The target is a muconolactone Delta-isomerase family protein from Rhodococcus opacus.

Target sequence: MKEFLVEMRTAVPESVDPAVRSRLGDDKSAAIARLTEEGKVTRLRRTSDDNKPYTIGFWTANDQVEFRQLIEQLPMYPWMRITMRPLTSHRFDPSRMS

Starting nanobody, numbered sequentially along the chain: QVQLQESGGGLVQAGGSLRLSCAASGSNVKLDVVTWYRQAPGKQREWVATMLRNGYKIYASSVEGRFTLSRDNAKNTVYLQMNSLKPEDTAVYYCNLMIGDTDYWGQGTQVTVSS

Co-folded model of the target and the binder:
């Protein structure tokens, strides 16, 4: 199992009507809930660049191939720009020092 | 390098049907995300439908129930079956294939629906 730091920027087109946007949101929530139950998403946080909000997340997968397969299943993936970097454990991680 | 070719457009009477094809060729072709857009004269490009690699499909409200996405992975081709066509569906239809963070576009195919 490897951990990834993931940045996700989403811009759904203006032509997508509100009913479809709501359905995309519901489907995304269900997908994230399922991935969280499987331990694939461990934390999600919001941040911004120049007042443009985006999501940072901690993801786990066996390798980068599995990670790509997970993100490609997200309902809003067509309008997402995603960066990722692999992480390794830090000996001072608070979760290890409990 | 990936190249896309749309086909199947034409002139059809209202209530009729057309099947558009988007054929992908080149190296590293993967039907990861295929999206259809359309653009009528003087209007901005409008999202029509998207299909993900896992088979997830979603349609614009204006076409849901009338349009159906499908694919043939052996031919690297995605289809848009358009039923119950209306004059409002008249547009140039564009196929977009996204692999990673790179978008590939076809040149478009004209669909004209007469009343």
């Amino acid at each position: 199992m490897k951990e990834f730091l993931v940045e996700m920027r989403t811009a759904v087109p203006e032509s997508v009507d509100p009913a479809v946007r709501s359905r995309l949101g519901d489907d995304k929530s269900a997908a994230i809930a399922r991935l969280t139950e499987e331990g694939k998403v461990t934390r999600l946080r919001r941040t911004s660049d120049d007042n443009k909000p985006y999501t940072i997340g901690f993801w786990t997968a066996n390798d980068q191939v599995e990670f790509r397969q997970l993100i490609e299943q997200l309902p809003m993936y067509p309008w997402m720009r995603i960066t990722m970097r692999p992480l390794t454990s830090h000996r001072f991680d608070p979760s290890r020092m409990s | 390098q990936v190249q896309l070719q749309e086909s199947g457009g034409g002139l059809v009477q209202a209530g009729g049907s057309l099947r558009l094809s988007c054929a992908a060729s080149g190296s590293n072709v993967k039907l990861d995300v295929v999206t259809w857009y359309r653009q009528a004269p003087g209007k901005q490009r409008e999202w029509v439908a998207t299909m993900l690699r896992n088979g997830y499909k979603i349609y614009a409200s204006s076409v849901e129930g009338r349009f159906t996405l499908s694919r043939d992975n052996a031919k690297n081709t995605v289809y848009l079956q358009m039923n119950s066509l209306k004059p409002e569906d008249t547009a140039v239809y564009y196929c977009n294939l996204m692999i990673g963070d790179t978008d590939y576009w076809g040149q478009g195919t004209q669909v004209t629906v007469s009343s």

All structures and binding outcomes here are computed predictions, not measurements.

Problem: Is predicted binding enhanced by Y56I, in the binder's CDR2?

Solution: No, it is greatly diminished, and the starting design remains the reference. Y56 hydrogen-bonds to the target's helical D27 and rests against both D27 and P75. Isoleucine has neither the hydroxyl nor the long, flat ring, which may explain the loss. This candidate cannot be placed reliably on the target, so its contacts are unknown.

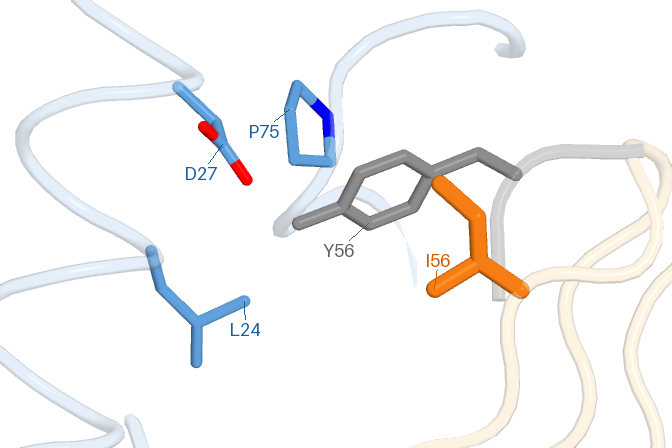
Y56I near target L24, D27 and P75, with the old side chain gray, the new one orange and target residues blue. In every panel, a dashed line is a polar contact in that particular model; the text counts only contacts that most of the models share.

Problem: Determine whether D32S, in CDR1, retains, exceeds or falls short of the reference's predicted binding.

Solution: It retains it, and the reference is unchanged. D32 sits near the like charge of target E72, whereas serine is neutral and only grazes it. Binder V33 gains contact with E72, but binder L52 loses target P78. Removing the apparent repulsion brings no clear benefit here.

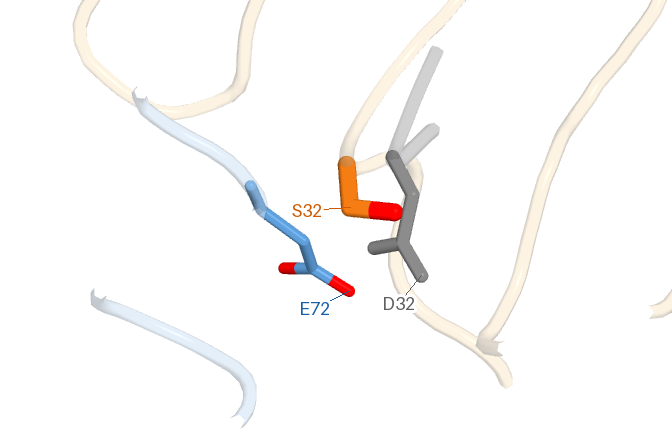
D32S beside target E72.

Problem: Up, down or flat: how does D32T affect modelled binding?

Solution: Up, and this candidate becomes the reference. Threonine replaces the acid with a neutral side chain that lies against target E72. Since serine also removes the charge without a gain, threonine's extra methyl group may help it fit this helical surface.

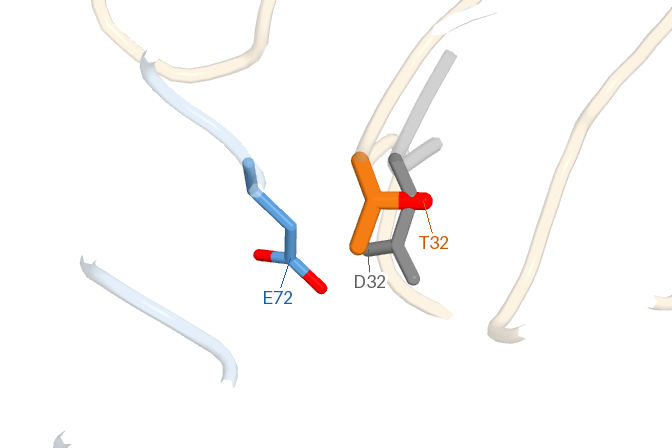
D32T beside target E72.

Problem: Evaluate how Y59L, in CDR2, affects predicted binding.

Solution: It probably matches the reference and is not adopted. Tyrosine and leucine both merely brush target V20, so the ring and hydroxyl seem to offer the interface little.

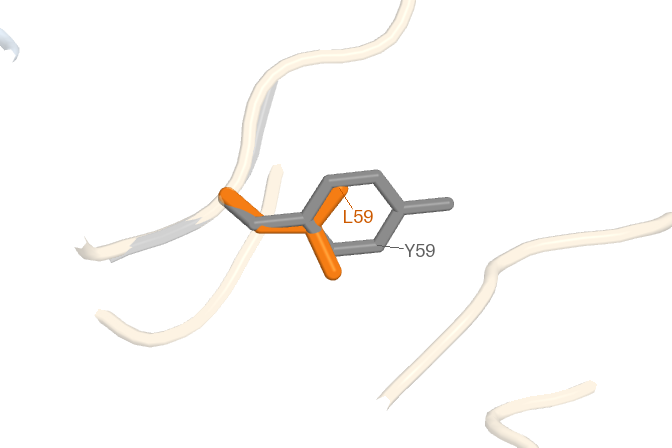
Y59L, with no target residue close enough to be drawn.

Problem: True or false: Y56N would boost the binder's predicted affinity.

Solution: False; it goes down, and the reference stands. Asparagine can form hydrogen bonds, but is probably too short to reach target D27 and P75 as tyrosine does, and it makes no lasting contact. Binder R53 picks up target Q69 and E72, while binder T32, L52 and I58 lose E72, Q73 and V20, respectively. The effects extend well beyond the substituted residue.

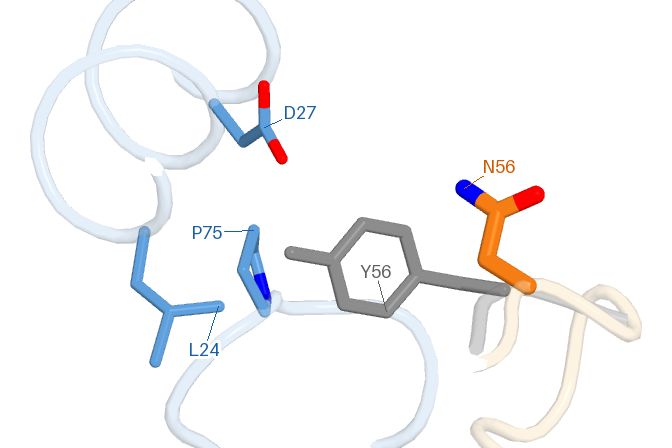
Y56N near target L24, D27 and P75.

Problem: Is D101F, in CDR3, expected to keep, gain or lose binding?

Solution: It is likely to keep it, and is not carried forward. Aspartate only skims target M80, R81 and I82, while phenylalanine settles against I71, Y77 and I82. Those greasy neighbours suit an aromatic ring, so the contacts do not explain the absence of a gain.

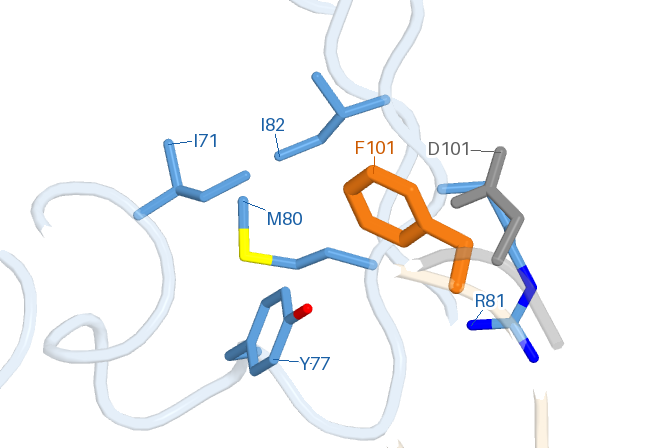
D101F among target I71, Y77, M80, R81 and I82.

Problem: Does T32A enhance modelled binding?

Solution: No, it is essentially unaltered, and T32 stays. Alanine gives up threonine's contact with target E72, and the salt bridge from binder D103 to target R81 also disappears. Neither appears indispensable. This tempers the methyl-group explanation for D32T: the contacts do not show why alanine matches threonine while serine only matches aspartate.

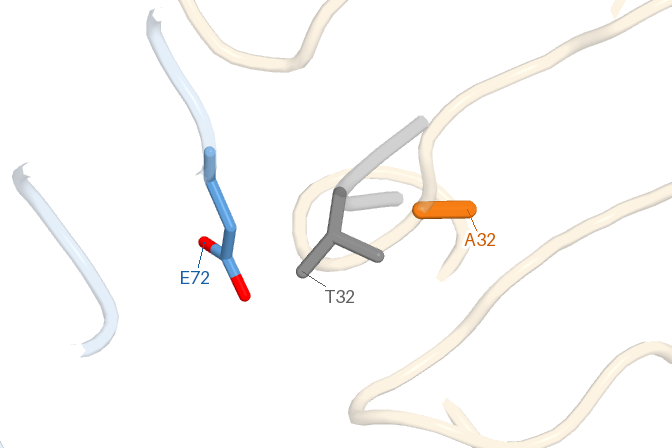
T32A beside target E72.

Problem: Determine whether G100A, in CDR3, retains, exceeds or falls short of the reference's predicted binding.

Solution: It retains it, and glycine is kept. The backbone of G100 hydrogen-bonds to target Y77, whereas alanine only lightly meets R68 and Y77. Binder D101, however, gains a salt bridge to R68 and a hydrogen bond to Y77. The loop may be trading one polar arrangement for another of similar worth.

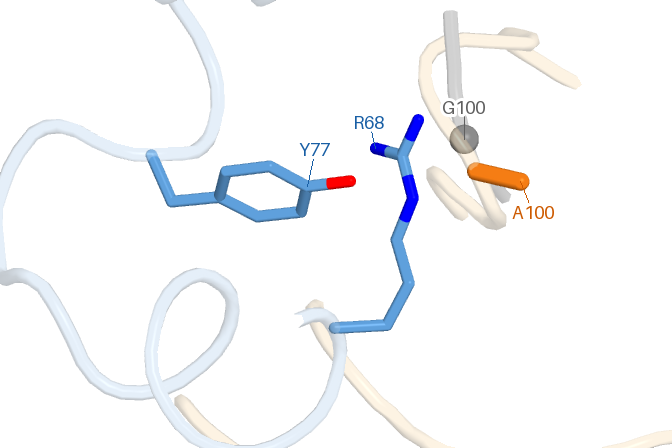
G100A near target R68 and Y77.

Problem: Up, down or flat: what does L52M, in CDR2, do to predicted binding?

Solution: Down, so leucine stays. L52 rests on target Q73, at the end of a helix. Methionine keeps that contact and extends to L74 and P75 in the following loop, while binder E46 meets target S15. The added contacts do not account for the decline, though a flexible chain may fit less well than compact, branched leucine.

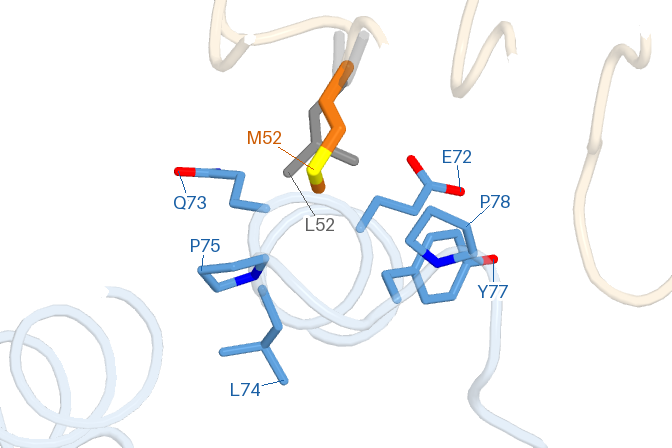
L52M among target E72, Q73, L74, P75, Y77 and P78.

Problem: Evaluate the effect of Y59F on modelled binding.

Solution: It probably matches the reference, which is unchanged. Tyrosine grazes target V20, and phenylalanine grazes V20 and R23. As with leucine, losing the hydroxyl seems harmless at this peripheral position.

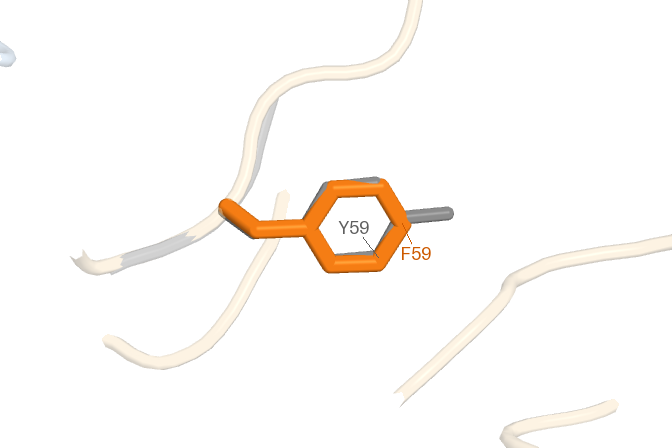
Y59F, with no target residue near enough to be shown.

Problem: True or false: N54D, in CDR2, would raise predicted affinity.

Solution: False; it drops sharply, and N54 stays. Asparagine lies against target Q73, but no trustworthy arrangement emerges for the aspartate candidate. The side chains are nearly the same shape, so the cause may be the new negative charge, with target E72 next to Q73, or the loss of the amide as a hydrogen-bond donor.

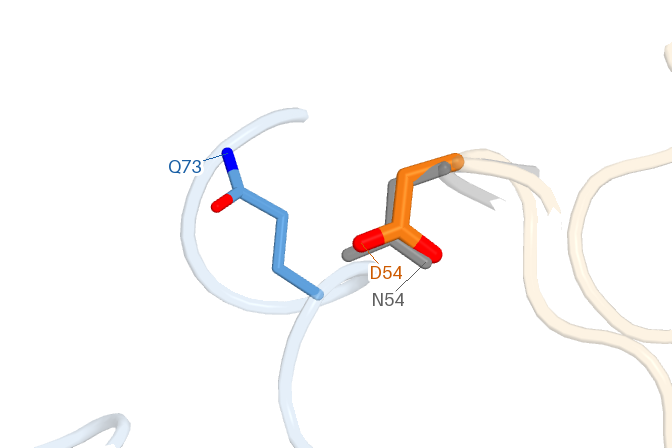
N54D laid onto the earlier design's pose, beside target Q73.

Problem: Is L52G expected to keep, gain or lose binding?

Solution: It is likely to lose a great deal, and is set aside. Glycine removes the side chain that meets target Q73, and the way this candidate would sit on the target is uncertain. It may leave a gap and loosen CDR2. Both a longer side chain and none at all fare worse than leucine.

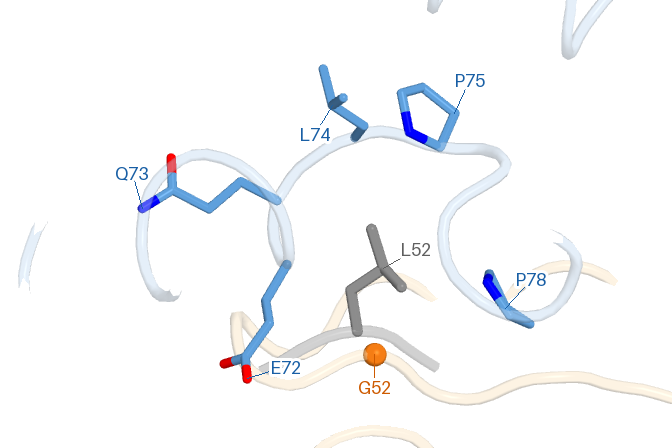
L52G near target E72, Q73, L74, P75 and P78.

Problem: Is predicted binding enhanced by I58H, in CDR2?

Solution: No, it is diminished, and the reference holds. Isoleucine nestles against V20, R23 and L24 on a target helix, of which histidine keeps only L24. Binder Y56 also loses its packing against target D27 and P75, and binder L52 loses Q73, although binder V33 and R53 gain contacts around target E72. A polar ring seems a poor match for this largely hydrophobic patch and may disturb its neighbours.

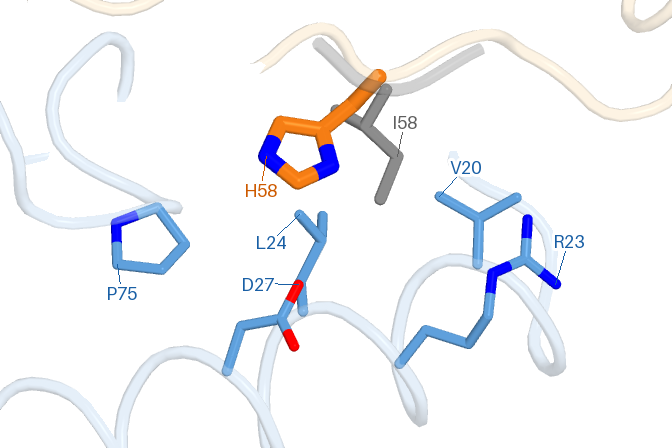
I58H near target V20, R23, L24, D27 and P75.

Problem: Determine whether L52K retains, exceeds or falls short of the reference's modelled binding.

Solution: It falls short and is not adopted. Lysine exchanges leucine's packing against target Q73 for hydrogen bonds to the backbone of E72, Q73 and L74. Binder E46 gains target S15, but binder N54 loses Q73. The new bonds may not repay the cost of drawing a charge out of water. Together with methionine and glycine, this suggests a site that favors leucine's particular shape.

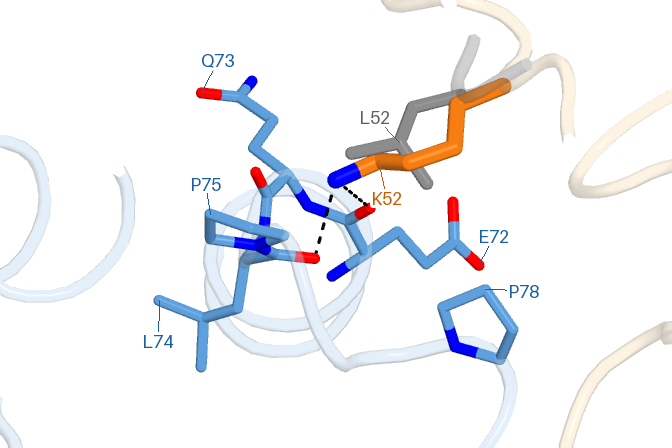
L52K among target E72, Q73, L74, P75 and P78.

Problem: Up, down or flat: how does Y59V affect predicted binding?

Solution: Flat, and tyrosine remains. Valine, like tyrosine, makes only glancing contact with target V20. Leucine, phenylalanine and valine are all tolerated, consistent with a position that does little interface work.

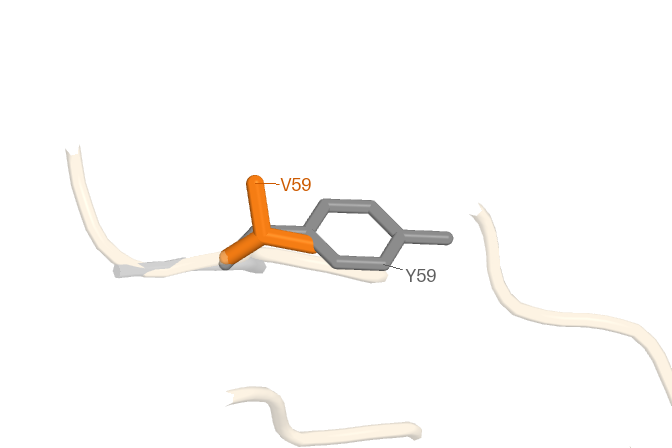
Y59V, with no target residue within drawing range.

Problem: Evaluate how Y56L affects modelled binding.

Solution: It probably underperforms the reference by a wide margin, so Y56 stays. Leucine maintains no contact where tyrosine engages target D27 and P75, and binder L52 and I58 lose Q73 and V20. New contacts from binder R53 to target Q69 and E72, and from binder D101 to the backbone of I82, evidently do not compensate. Isoleucine, asparagine and leucine all do worse, suggesting that this site needs tyrosine's combination of reach, ring and hydroxyl.

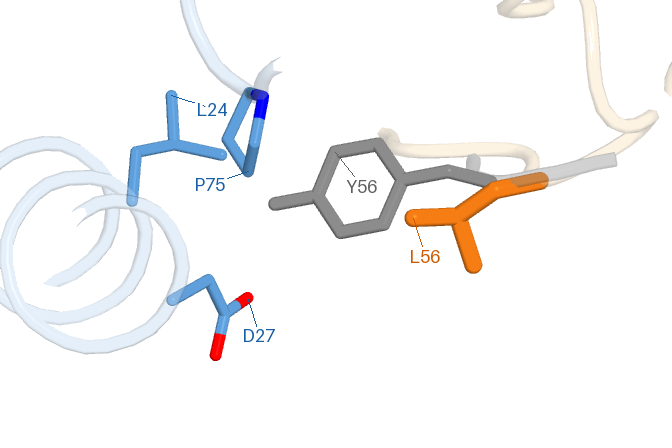
Y56L near target L24, D27 and P75.

Problem: True or false: M98K, in CDR3, would boost predicted affinity.

Solution: True, it goes up, and this candidate becomes the reference. Lysine preserves methionine's contact with target Y77 and P78 and adds a hydrogen bond to the backbone of M80. Its hydrocarbon stem and polar tip may serve both needs well enough to outweigh the nearby like charge of target R81. Elsewhere, binder V33 shifts from target P78 to E72, binder T32 loses E72, binder L52 gains P75, and binder D101 hydrogen-bonds to the backbone of I82. These adjustments may also contribute.

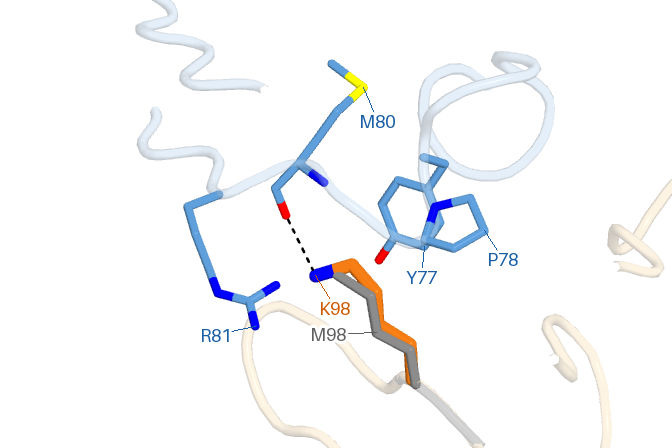
M98K among target Y77, P78, M80 and R81.

The best design overall carries D32T and M98K, and is predicted to bind far better than the start, with a confidently modelled interface.

Final sequence: QVQLQESGGGLVQAGGSLRLSCAASGSNVKLTVVTWYRQAPGKQREWVATMLRNGYKIYASSVEGRFTLSRDNAKNTVYLQMNSLKPEDTAVYYCNLKIGDTDYWGQGTQVTVSS

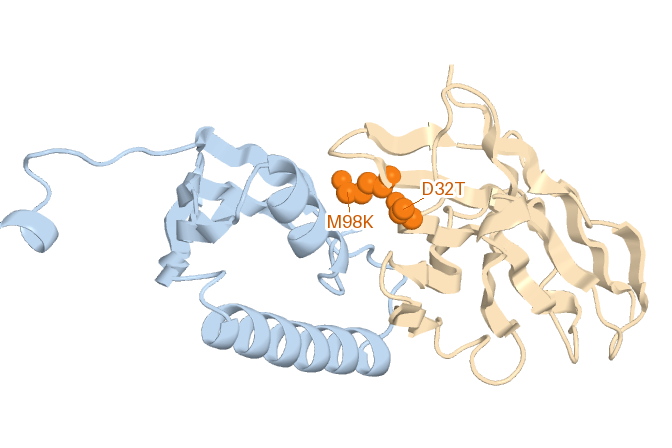
The whole final complex, with the target pale blue, the binder pale orange and side chains that differ from the start as orange spheres.

The predictions favor preserving the binder's CDR2 contacts: tyrosine at 56 for target D27 and P75, hydrophobic isoleucine at 58 for V20, R23 and L24, leucine at 52 for Q73, P75 and P78, and neutral asparagine at 54 for Q73. They also favor threonine over aspartate at 32, near target E72, with alanine about as good, and lysine at 98, where it can lie along Y77 and P78 and reach the backbone of M80.

The final model also has binder W47 against target V16, V20 and W79, S61 hydrogen-bonded to D17, and salt bridges from binder R53, E64 and D103 to target E72, R23 and R81, respectively, though none of these binder positions is tested by substitution. Binder positions 59, 100 and 101 tolerate the substitutions tried without improving.

The predictions argue against shorter, non-aromatic side chains at 56, an acid at 54, histidine at 58, and either a long, flexible side chain or glycine at 52. Extra contacts alone are a poor guide on this target, where modelled binding seems to depend most on keeping the existing CDR2 fit.